The target is the autoproteolytic subunit of bacterial DNA polymerase V, an error-prone enzyme that copies past DNA damage.

Target sequence: MISIPSPSPPRAARPLFLSRVPAGFPSPADDYVECSLDLNEHLIAHREATFFVRVKGHSMTGAGIRDGDLLVVDRSLEAGDGDIVVAVVDGELTVKRLSRRGGTVRLLPESPGCEPIEFKDGQELTVWGVVTSVIHRVK

The starting design is a 65-residue minibinder: SPLELYLEVKAYVEQLRAEGYSNDEIDEIMKEVAEAARRKGNPEAALIPVMARYILFPEKIPVNA

Folding the sequences together gives this model.
């Protein structure tokens, strides 16, 4: 077949899974060569360690976190026992207190009548970051 | 780490924007990226679509308490 022209490549429907999925990411030399980070991007990356999310719900009122509060979250911190964390549970963000006591991982509410989230053997906790501050507007 | 993953997700989302994809298209693409990462056993794969949605629609993603 020699009649195929040499057109500009189409932009549509690039296969993401062949070369663009960052694989968690075991080829540092290739990734380093492909990813030409400059110093400004590194400085921006340090500012990106902190993010803000708005609280919806009441399960953390005993920890001073109320519906409508703004959470200051640090995604560079390793979550430890007793930390308040933002984690992904069933595809949604949730805020709870992390418990690792007794060799068991649980996400604990801080409100009466709310139930802990327990993780069975083989289930993994997916933490996005550690809550460092709560911003509550009094107006 | 969630920070390193976030930076990679952000860079990829920005690249797709530069290539002319809409936010809705990028949202769907990042779900496919997350699925591929999950199939390869990446333990942080569940963060990918949430991080992407946060970048694409930051005022629409509350945290459930």
């Amino acid at each position: 077949m020699i009649s195929i022209p040499s057109p500009s490549p189409p932009r549509a429907a690039r296969p993401l899974f062949l070369s663009r999925v960052p694989a968690g990411f075991p080829s540092p030399a290739d990734d380093y060569v492909e990813c030409s980070l400059d110093l400004n991007e590194h400085l921006i990356a340090h500012r990106e360690a902190t993010f803000f999310v708005r609280v919806k719900g009441h399960s953390m009122t005993g920890a001073g976190i109320r519906d409508g509060d703004l959470l200051v979250v640090d995604r560079s911190l390793e979550a430890g026992d007793g930390d308040i964390v933002v984690a992904v549970v069933d595809g949604e963000l949730t805020v709870k207190r992390l418990s690792r006591r007794g060799g068991t991982v649980r996400l604990l509410p801080e409100s009466p009548g709310c139930e802990p989230i327990e993780f069975k053997d083989g289930q993994e906790l997916t933490v996005w970051g550690v809550v460092t501050s709560v911003i509550h507007r009094v107006k | 780490s969630p920070l390193e993953l976030y930076l990679e997700v952000k860079a990829y989302v920005e690249q797709l924007r530069a290539e002319g994809y809409s936010n809705d298209e990028i949202d769907e693409i990042m779900k496919e990226v997350a699925e591929a990462a999950r199939r390869k056993g990446n333990p942080e794969a569940a963060l990918i679509p949430v991080m992407a949605r946060y970048i694409l629609f930051p005022e629409k993603i509350p945290v459930n308490a």

The site centres on target strands carrying V53, V88, L93, V95 and W128, with the target's charged E48 and R75 to one side and its G57 to M60 loop to another. The binder meets it with helices and a short terminal strand. All structures and binding effects here come from computation, not measurement. Residues belong to the binder unless marked as the target's.

## Mutant 1

Is Y6I+L47Q predicted to improve or worsen binding? It worsens it greatly. In the starting design, Y6 lies against target E48 and R75, and L47 against target T126 and W128. The mutant cannot be placed reliably. Losing a ring and making a hydrophobic contact polar could each be responsible.

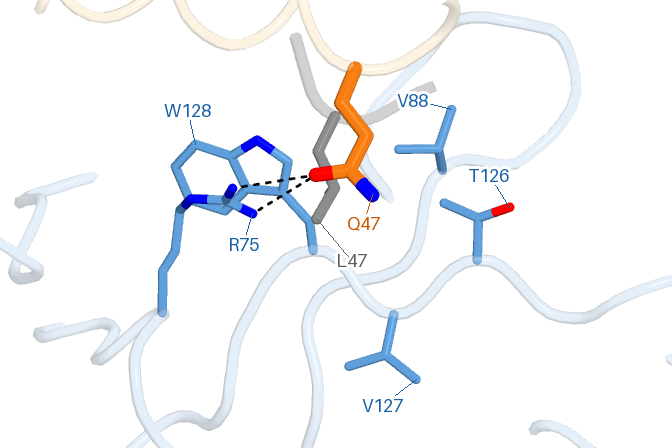
L47Q is shown with the old side chain gray, the new one orange, and target residues including T126 and W128 blue. Each close-up shows one of several predicted models, with close polar atoms joined by dashes; a bond that most other predictions lack is treated as absent in the text.

## Mutant 2

Is E8R likely to hurt the interaction? No, predicted binding stays about the same. In the first helix, E8 only grazes target P22. Arginine reaches target P26 and forms a salt bridge with target D31 as the binder shifts, but these contacts bring no clear benefit, and the starting design stays.

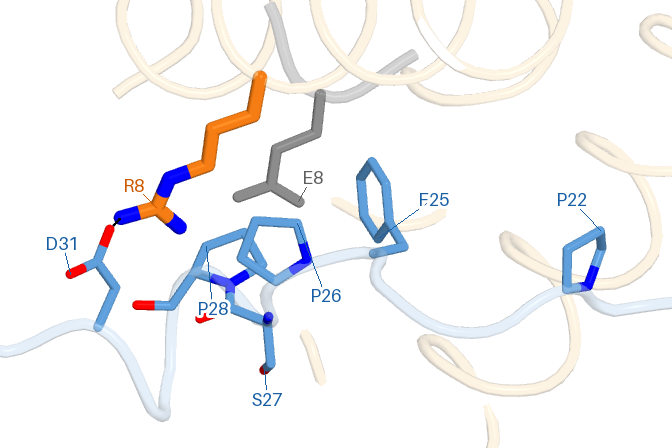
E8R is shown with target P22, P26 and D31.

## Mutant 3

Does P2S+L3Y tighten or loosen the modelled complex? It loosens it. At the start of the first helix, P2 rests on target W128, and L3 on target E48 and R75. The mutant has no dependable bound arrangement, so contacts cannot tell us which mutation is responsible.

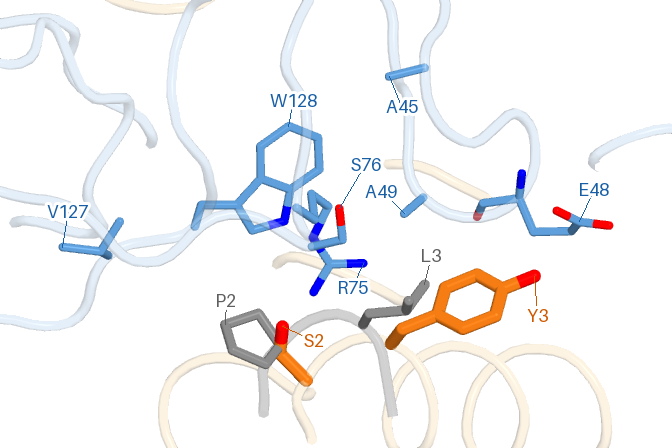
P2S+L3Y is shown with target E48, R75 and W128.

## Mutant 4

Does I29T raise predicted binding? It doesn't; binding is flat. I29, in the second helix, has no consistent partner, while threonine touches target P9. That contact seems to add little, and the mutation is dropped.

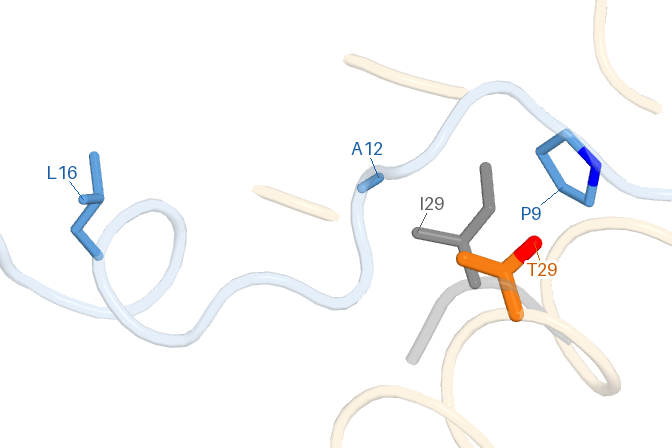
I29T is shown with target P9, A12 and L16.

## Mutant 5

Is the V50H mutant predicted to be the better binder? Yes, and it becomes the best design so far. In the third helix, histidine keeps valine's contacts with target V88, L93 and W128 and adds a hydrogen bond to the backbone of target G91. The binder shifts, bringing A46 against target V88 and L47 against target V127. A ring that can both pack and hydrogen-bond plausibly suits this edge of a hydrophobic patch.

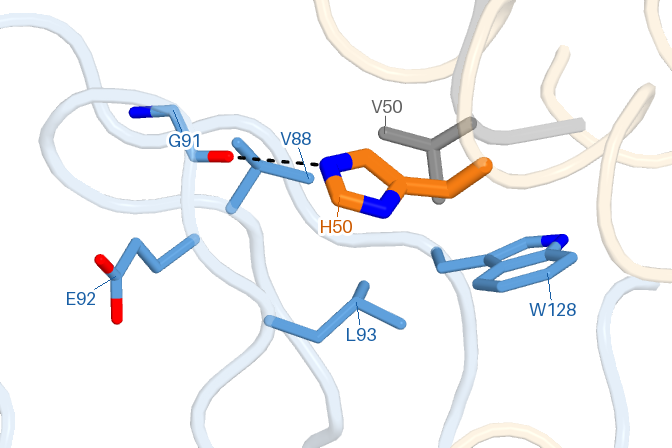
V50H is shown with target V88, G91, L93 and W128.

## Mutant 6

Does A36E+P62F improve or worsen predicted binding? It improves it greatly, and both mutations are carried forward. In the loop before the terminal strand, P62 only brushes the target, whereas phenylalanine lies against target R54 and K56, whose long side chains can support a ring. In the second helix, position 36 goes from no steady contact to skimming target L16.

The binder shifts again, with E8 and Y12 gaining hydrogen bonds to the target backbone at R20 and P15, though H50 leaves target W128. Neither mutation is tested alone, so the credit belongs to the pair.

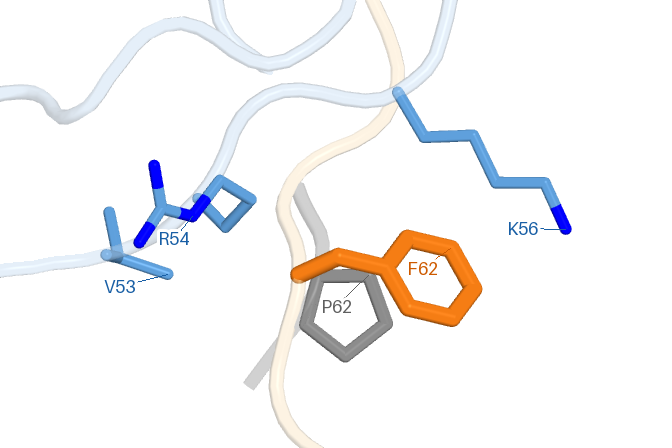
P62F is shown with target V53, R54 and K56.

## Mutant 7

Would you expect F62L to hurt the interaction? No, it probably stays the same in the model. Leucine meets target R54 and K56 as phenylalanine does, suggesting that hydrophobic bulk is enough and the ring is optional. The best design so far keeps F62.

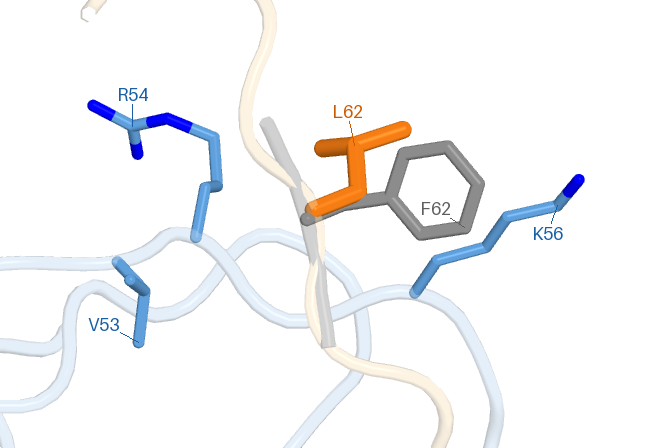
F62L is shown with target V53, R54 and K56.

## Mutant 8

In the model, does L47W+F62D tighten or loosen the complex? It loosens it severely. L47 normally fits against target T126, V127 and W128, and F62 against target R54 and K56, but the mutant finds no convincing placement. Tryptophan may be too large, or aspartate may sacrifice needed packing despite its complementary charge.

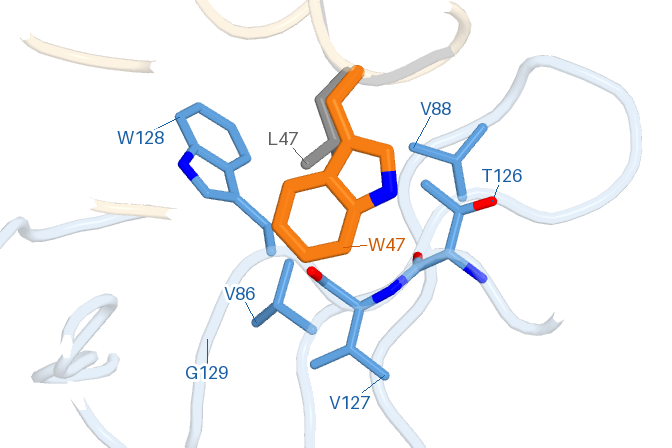
L47W, overlaid on the earlier design's pose, is shown with target T126, V127 and W128.

## Mutant 9

Does I61T+V63M raise computed binding? It doesn't; it lowers it sharply. Loop position 61 hardly meets the target either way. In the strand, methionine keeps valine's backbone hydrogen bonds to target R54 and K56 but trades target V55 for T94, while distant E8 loses its hold on target F17, S19 and R20. The longer side chain may fit less well, although threonine could contribute too.

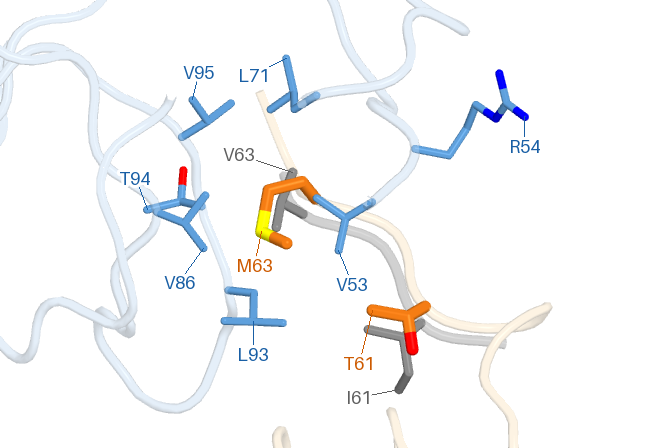
I61T+V63M is shown with target V53, V86, L93 and V95.

## Mutant 10

Is the A65L mutant predicted to bind better? No, far worse. At the binder's tip, leucine adds contacts with target V55, I65 and V95 but loses alanine's backbone hydrogen bond to target H58. E8 and Y12 also lose their bonds to the target backbone. The extra bulk may disturb how the whole binder sits.

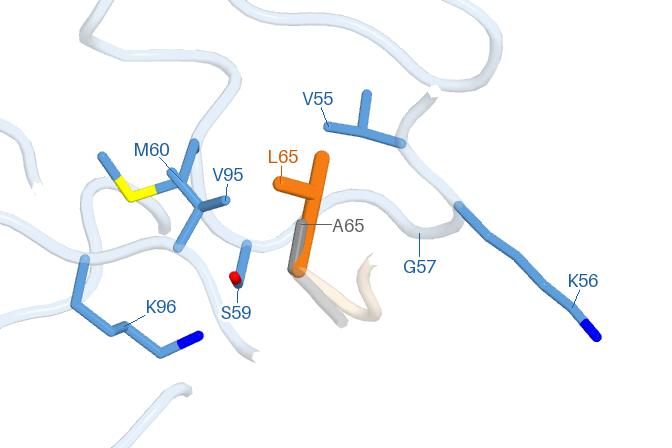
A65L is shown with target V55, G57, M60 and V95.

## Mutant 11

Is P2S+I61V expected to improve or worsen binding? It improves it, and both mutations join the best design so far. Serine keeps proline's contact with target W128 and adds hydrogen bonds to the target backbone at R75 and W128, while neighbouring S1 engages target S76 and E78. Position 61 remains marginal.

Unlike proline, serine has a backbone NH and a hydroxyl to offer, which may explain the gain. But P2S also appears in the weaker-predicted mutant 3, so its value may depend on the surrounding sequence.

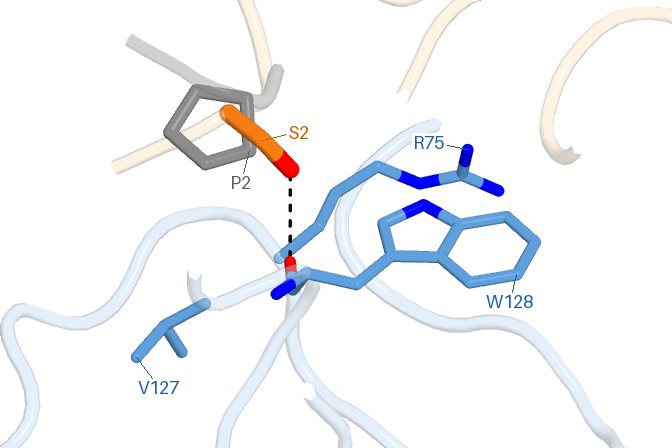
P2S is shown with target R75, V127 and W128.

## Mutant 12

Is F62L+A65K likely to hurt the interaction? Yes, the predicted loss is large. Lysine gives up alanine's packing against target G57 and M60, though its backbone gains a bond to target K96. Position 62 loses target K56. Since F62L alone is neutral in an earlier design, the long, charged residue at 65 is the likelier cause.

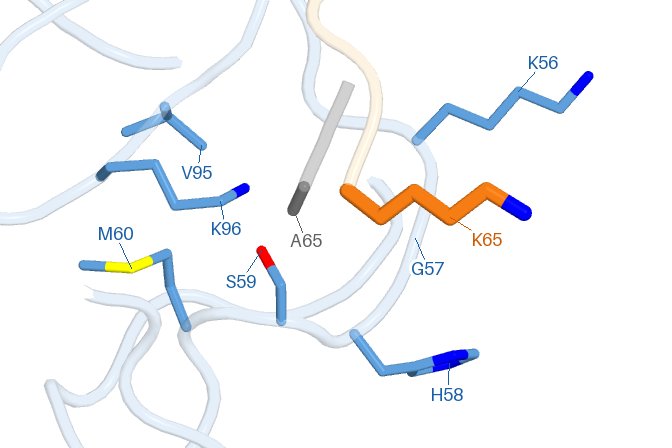
A65K is shown with target G57, S59, M60 and K96.

## Mutant 13

Does L7Y+N64H tighten or loosen the modelled complex? It loosens it. Tyrosine swaps leucine's packing against target E48 for a hydrogen bond to its backbone. Histidine preserves the strand pairing and engages target E92, but loses asparagine's additional bonds to target L93 and T94. L3 also slips from target E48 and S76. Both ends of the binder change, so either mutation could be at fault.

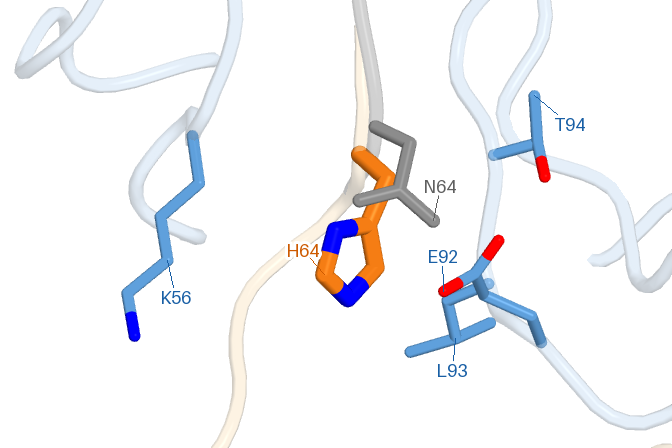
N64H is shown with target E92, L93 and T94.

## Mutant 14

Does E8Q+P43V raise predicted binding? It doesn't; binding is about level, and neither mutation is kept. Glutamine loses the contacts of E8 with target F17, S19 and R20, while valine settles against target E124, which the loop's proline only grazes. The binder shifts, and these changes either offset each other or matter little.

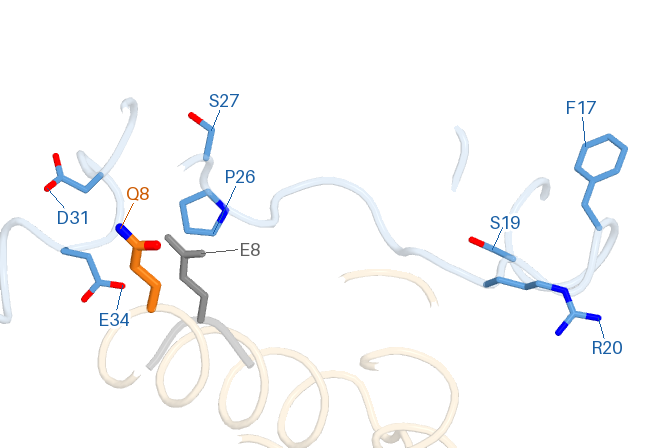
E8Q is shown with target F17, S19 and R20.

## Mutant 15

Is Y6K+E8R predicted to make a better binder? No, a much worse one. Lysine forms a salt bridge with target E48 but abandons tyrosine's packing against target R75, and arginine keeps none of the contacts of E8. The binder shifts, and S1 loses target S76 and E78. Earlier mutants tolerate changes at position 8, including E8R, so losing Y6 is the more probable cause.

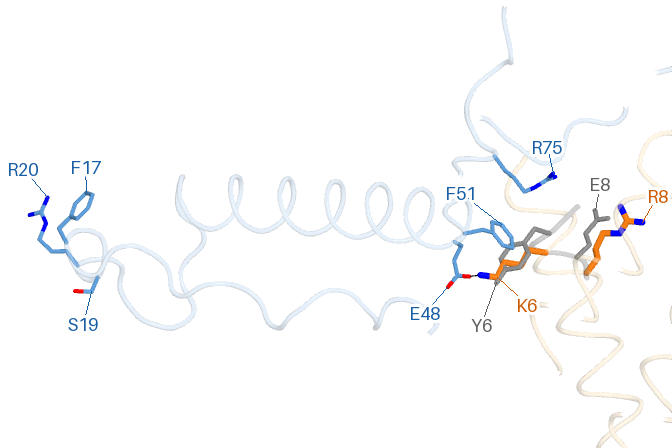
Y6K+E8R is shown with target F17, E48, F51 and R75.

## Mutant 16

Does E19T improve or worsen computed binding? Neither; it looks neutral and is not kept. Late in the first helix, E19 scarcely reaches target R11 and P15, and threonine makes no lasting contact, so there is probably little to lose.

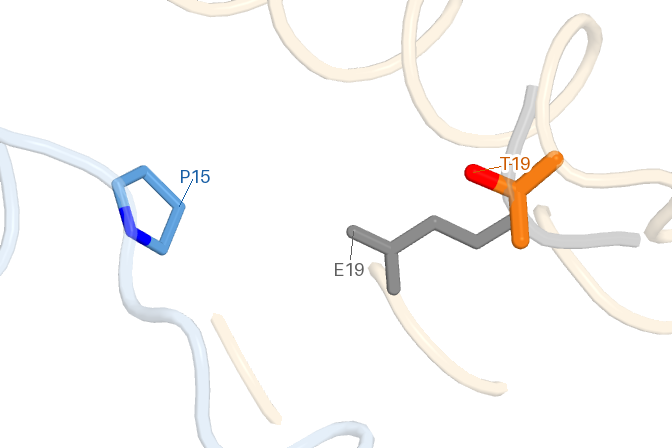
E19T is shown with target P15.

## What the target wants

The best design overall is mutant 11, which carries P2S+A36E+V50H+I61V+P62F. It is predicted to bind far better than the starting design, with a confidently modelled interface.

Final sequence: SSLELYLEVKAYVEQLRAEGYSNDEIDEIMKEVAEEARRKGNPEAALIPHMARYILFPEKVFVNA

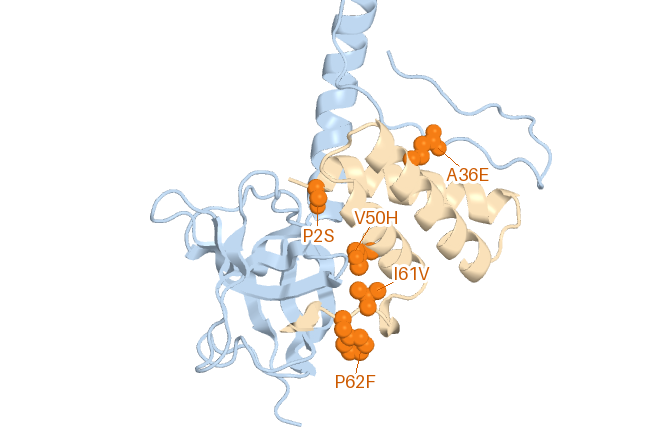
The final complex is shown with the target pale blue, the binder pale orange and the mutated side chains as orange spheres.

The predictions favor a terminal strand that pairs with the target backbone at R54, K56, L93 and V95. It does best with compact V63, hydrogen-bonding N64 and small A65, preceded by a hydrophobic phenylalanine or leucine at 62. In the third helix, L47, M51 and Y54 cover target W128, while histidine at 50 combines packing with a bond to target G91. In the first helix, the favored design has serine at 2 bonding to the target backbone, and L3, Y6 and L7 gathered around target E48 and R75.

Positions 8, 19 and 29 appear more forgiving. The predictions argue most directly against bulk at 65. Paired mutations also suggest avoiding methionine at 63, histidine at 64, glutamine or tryptophan at 47, and tyrosine at 3 or 7. Even beside the target's charged residues, they favor side chains that pack at 6 and 62 over ones that offer an opposite charge.